Client: Here is my target, the Legionella UPF0235 protein Lspi_0812: MPDTINYSISVPKVSYQPWLERFPDYLQLTLRVKPASRVNALFIDNANRLQLTLKAKPQDGKANKMLIVYLAKLLRLTQKQVIITAGLQARDKKVRLLVPGVMQEALVNALYECILIQSP

And the starting minibinder: EFKREKITFNFGDQELAIIIMFNKEGRVLAIIEDEKTGKSNAQNLGLLSEKELKRLKKLAKEAKENPEKAVELLEEIERIAEERRKQQ

Where do they meet?

Consultant: The binder's fourth strand pairs its backbone with target W19, L20 and R22. Neighbouring strands cover Y112 on a target helix, and the binder's second helix meets the target loop from V11 to Y16. Every structure and binding outcome here is a computational estimate, not a measurement.

Client: The first step makes binder mutations I19->V and I32->Q. What happens?

Consultant: The pair is predicted to bind better and becomes the working design. The pose shifts, letting the smaller V19 reach target Y112. Position 32 gives up target I9 and only grazes V11, P12 and V14. Either mutation could be responsible.

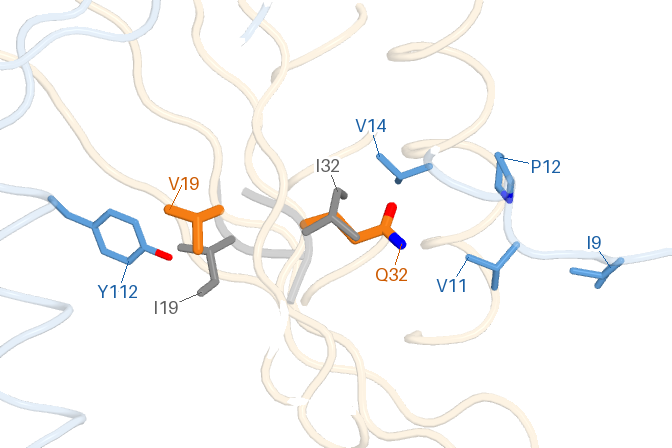
I32->Q and I19->V with target I9, V11, P12, V14 and Y112; old side chains are gray, new ones orange and target residues blue. The close-ups each come from a single predicted structure, whose polar contacts are dashed; the description keeps to bonds found in a majority of the models.

Client: What about S40->V with L74->K?

Consultant: They are predicted to be very damaging, leaving no reliable pose. S40 pairs with the backbone of target W19 and L20, while L74 touches target P12. Valine may crowd the pairing, or lysine may suit that nonpolar contact poorly.

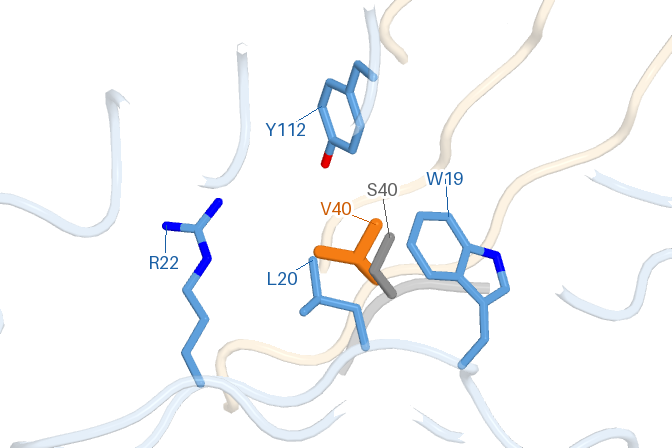
S40->V with target W19, L20, R22 and Y112.

Client: And F2->N, S40->L, N41->M and N44->I?

Consultant: Far inferior by the score, with no dependable complex. F2 touches target I117, N41 meets target Y16 and P18, and N44 hydrogen-bonds to target I44 and N48. Making three polar residues on the pairing strand hydrophobic may disrupt it.

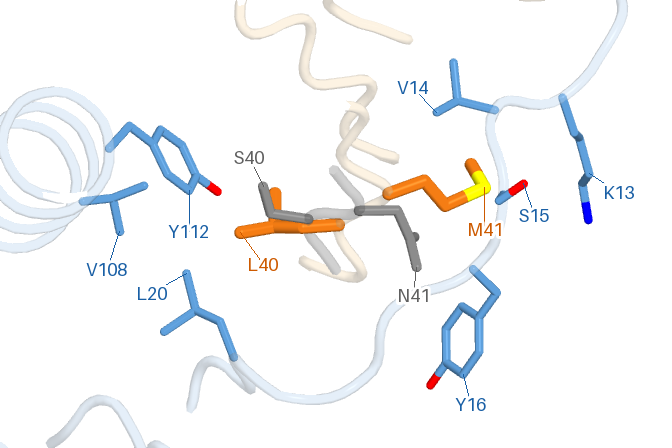
N41->M and S40->L with target V14, Y16, L20 and Y112.

Client: Suppose F2->N comes with R4->Y, A17->S and N41->S?

Consultant: That is predicted to be advantageous, and all four carry forward. N2 keeps target I117 and adds hydrogen bonds to the backbone of Y112 and I115, which a phenylalanine side chain cannot make. Y4 takes over against target Y112, S41 gains a bond to target Y16's backbone, and S17 makes no lasting contact. The credit cannot be divided.

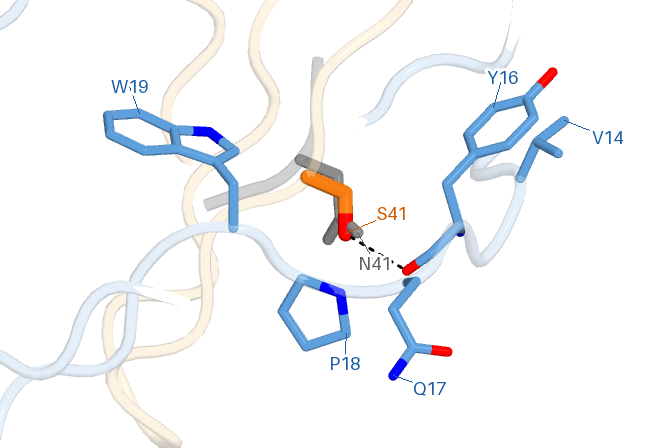
N41->S with target Y16, Q17, P18 and W19.

Client: How do N23->S and G38->I fare?

Consultant: They are predicted to bind far worse, with no convincing pose. N23 only brushes target I117, but G38 pairs its backbone with target R22. A branched side chain may not fit where glycine sits.

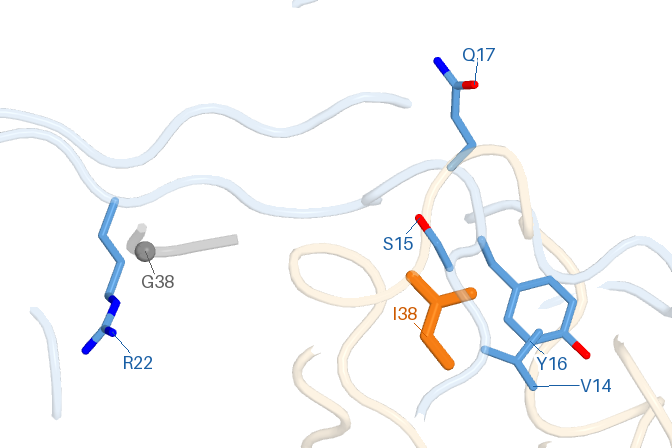
G38->I, overlaid on the earlier pose, with target Y16, Q17 and R22.

Client: What of N23->R, E33->D, S40->T and E78->W?

Consultant: Predicted binding is much weaker. R23 bonds to the backbone of target Y112 and I115, D33 trades target Y112 for a salt bridge with R22, T40 keeps the strand pairing, and W78 covers target V14 and Y16. But the pose moves, costing binder N2 its hydrogen bonds and Y4 its packing, which may outweigh the gains.

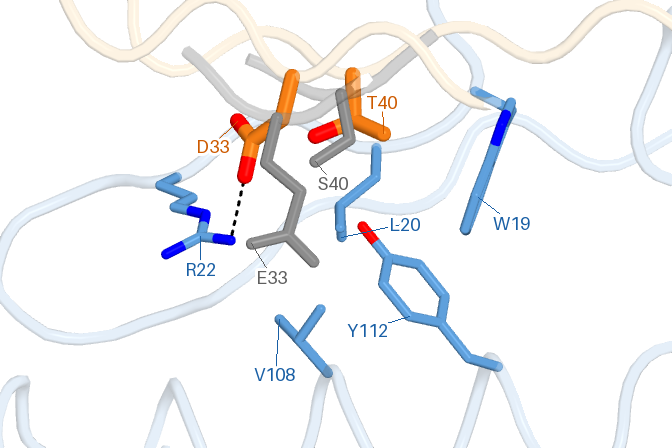
S40->T and E33->D with target W19, L20, R22 and Y112.

Client: And Y4->E with E68->D?

Consultant: This step is far inferior by the score. Position 68 has no stable contact either way. E4 leaves target Y112, and in the shifted pose binder N2 and V19 lose it too. A carboxylate is probably a poor substitute for a ring here.

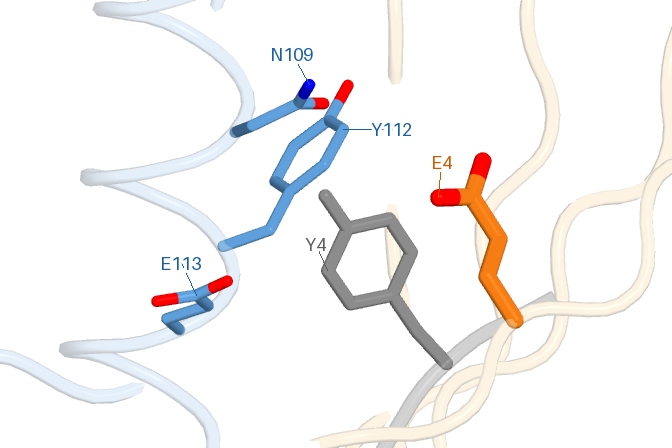
Y4->E with target N109, Y112 and E113.

Client: What do E33->D, K39->R, E68->H and R85->K do?

Consultant: They are predicted to be highly damaging, and the binder cannot be placed reliably. E33 and R85 hydrogen-bond to target Y112 and Y16 respectively, and K39 lies against target P18 and E21. All three keep their charge, so side-chain reach may matter.

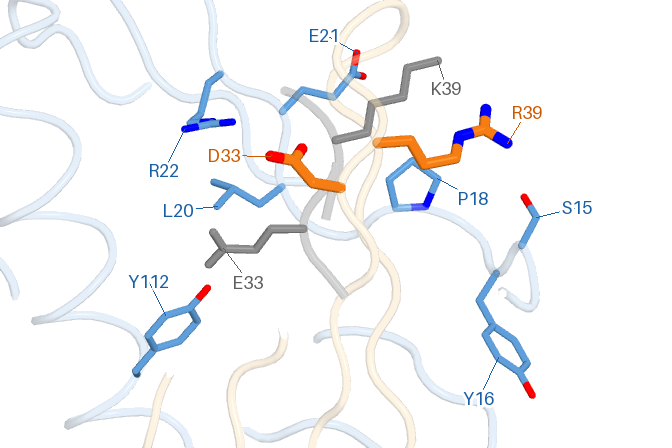
K39->R and E33->D, overlaid on the earlier pose, with target P18, E21, R22 and Y112.

Client: How about V19->L and S40->A?

Consultant: They are predicted to bind much more weakly. L19 still meets target Y112 and A40 still pairs with target W19 and L20, so their own contacts don't explain it. Elsewhere, binder N2 and Y4 lose contacts with target Y112, and E35 loses its salt bridge to target R22.

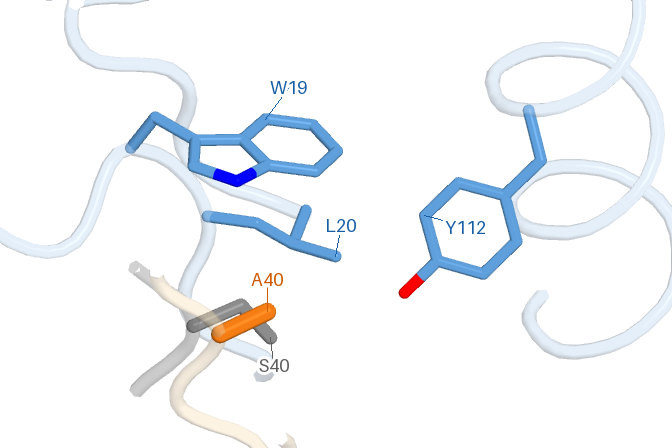
S40->A with target W19, L20 and Y112.

Client: And S41->M with A42->T?

Consultant: Predicted binding is far worse. M41 stays against target Y16 without serine's hydrogen bond. T42 gains a bond to target W19, but binder S40 loses its pairing there, and Y4 leaves target Y112. The added bulk may pry the strands apart.

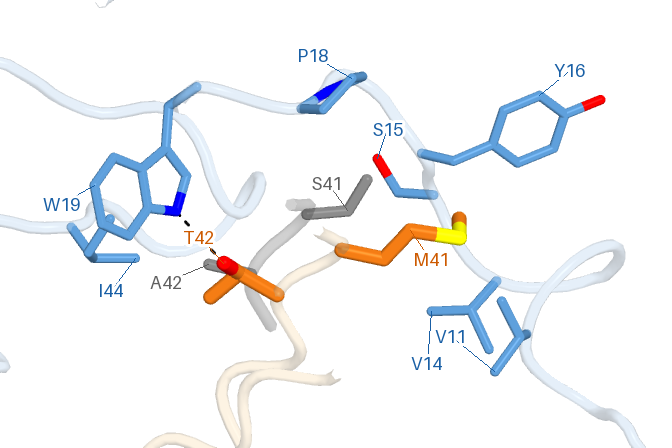
A42->T and S41->M with target Y16, W19 and I44.

Client: What happens with N2->Y and E25->Y?

Consultant: These loop mutations are inferior by the score. Y2 touches target I117 but lacks asparagine's bonds to the target backbone. Y25 makes no lasting contact, and binder R27 lets go of target Q118. Either loss could matter.

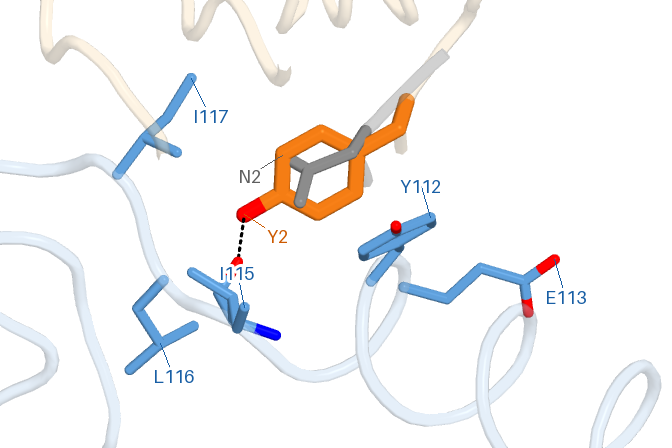
N2->Y with target Y112, I115 and I117.

Client: And M21->W with E35->G?

Consultant: They are predicted to be severely damaging, with no trustworthy pose. M21 rests on target Y112, where tryptophan may be too bulky, and glycine cannot make E35's salt bridge to target R22.

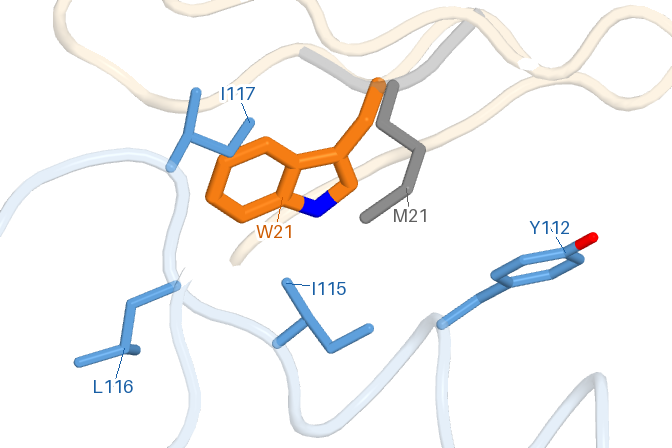
M21->W, overlaid on the earlier pose, with target Y112, I115 and I117.

Client: What about E25->G and K39->Y?

Consultant: They are predicted to be tolerated, scoring about the same, and are not kept. G25 drops a marginal contact with target Q118, and Y39 only skims target P18, L20 and E21. Gains and losses elsewhere may cancel.

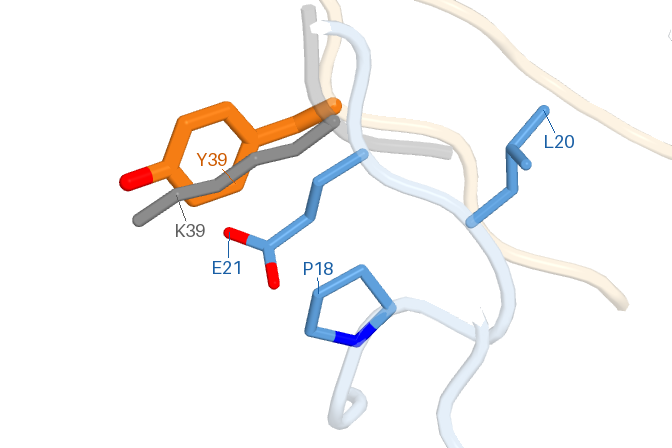
K39->Y with target P18, L20 and E21.

Client: Then E25->D, V28->E, I31->V and K39->G?

Consultant: Far inferior by the score, and the pose is uncertain. E25 and V28 are peripheral, but I31 spans target W19 and Y112, and K39 covers target P18 and E21. Trimming both plausibly removes packing, and glycine may loosen the strand.

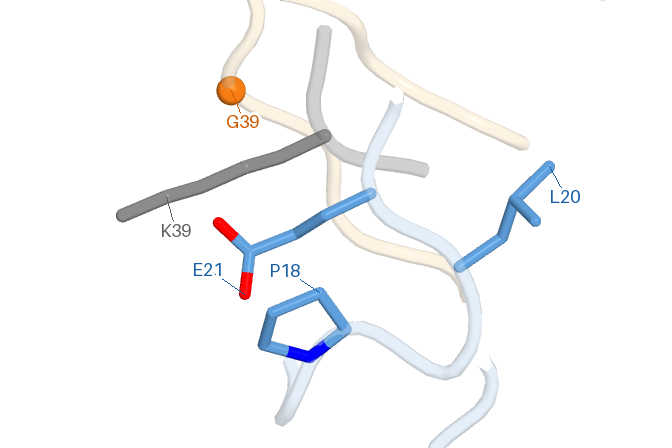
K39->G, overlaid on the earlier pose, with target P18, L20 and E21.

Client: How do Y4->Q, F22->V, V28->M and E33->K fare?

Consultant: They are predicted to bind far worse, with no reliable complex. F22 and V28 only graze target I117, whereas Y4 and E33 both engage target Y112. Losing that ring and reversing that charge are the likelier causes.

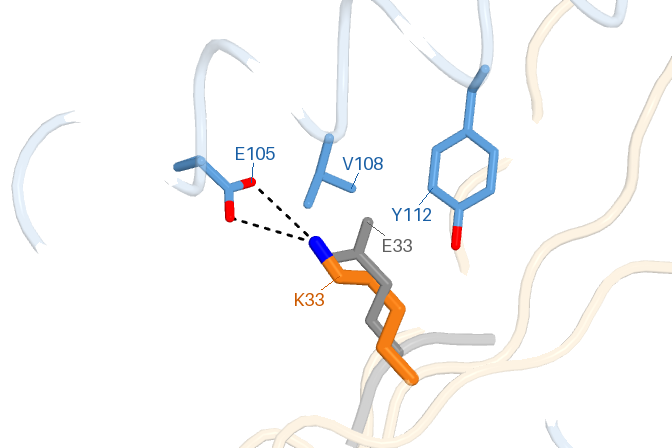
E33->K with target E105, V108 and Y112.

Client: And N10->D, M21->R, A42->S and E50->K?

Consultant: This variant is predicted to bind more weakly. Positions 10 and 50 have no stable contacts, and S42 adds a bond to target W19. R21 stays on target Y112 and bonds to the backbone there and at I115, but binder N2 loses those same bonds and Y4 its packing. Arginine seems to displace an existing partner.

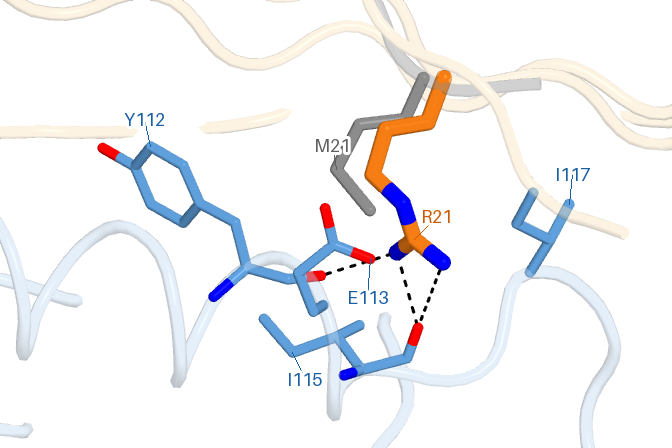
M21->R with target Y112, I115 and I117.

Client: What about Y4->F, F22->D, E35->N and E75->K?

Consultant: They are predicted to bind more tightly and join the working design. F4 keeps target Y112 and adds N109, suggesting the hydroxyl is dispensable. D22 still only brushes target I117, K75 has no lasting contact, and N35 gives up the salt bridge to target R22, which binder E33 now makes. No single mutation is isolated.

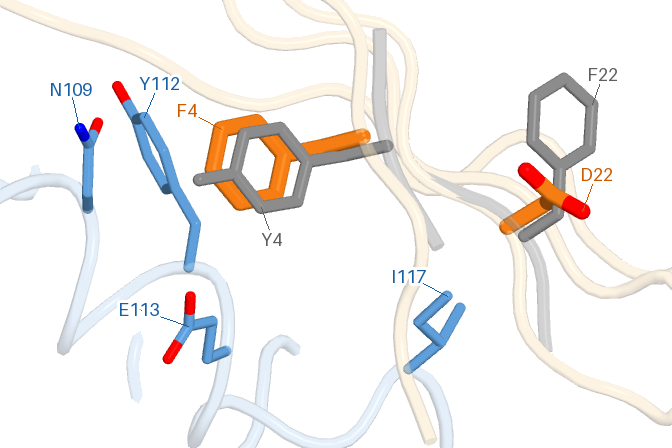
Y4->F and F22->D with target N109, Y112 and I117.

Client: And E25->R, R27->D, E33->R and S41->E?

Consultant: They are predicted to be very damaging, leaving no credible pose. E25 and R27 hydrogen-bond to target Q118, E33 holds target R22 and Y112, and S41 meets target Y16. Arginine at 33 could repel R22, though all four mutations alter charge.

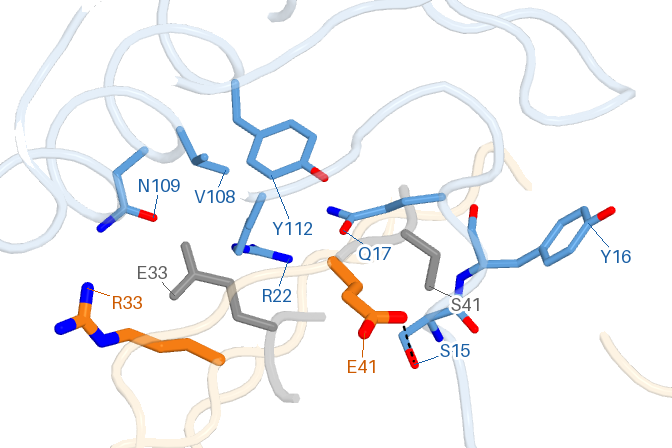
S41->E and E33->R with target Y16, R22 and Y112.

Client: Which design comes out best?

Consultant: The one combining I19->V, I32->Q, F2->N, A17->S, N41->S, F22->D, E35->N and E75->K with R4->F, reached through tyrosine. It is predicted to bind far better than the start, and its modelled interface is confident.

Its sequence is: ENKFEKITFNFGDQELSIVIMDNKEGRVLAIQEDNKTGKSSAQNLGLLSEKELKRLKKLAKEAKENPEKAVELLKEIERIAEERRKQQ

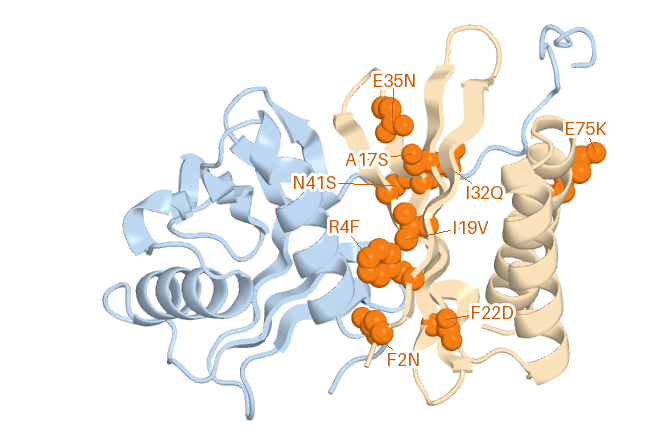
The final complex, with the target pale blue, the binder pale orange and side chains that differ from the start as orange spheres.

Client: So what does this target want from a binder?

Consultant: The predictions favor a strand paired with target W19, L20 and R22, carrying small residues: G38, S40, S41 and A42. Every step replacing S40 scores far worse, even with alanine, though always alongside other mutations.

They also favor surrounding target Y112 with an aromatic ring at binder position 4 and the medium-sized hydrophobic V19, M21 and I31. Binder E33 links target Y112 and R22, N2 offers an amide to the target backbone at Y112 and I115, and R27 holds target I117 and Q118.

Since mutations come in groups, the cautions are inferences: avoid bulky replacements at binder 38 and 40 to 42, glutamate or glutamine at 4, a shorter or positive side chain at 33, and arginines at 21 or 23 that compete with N2.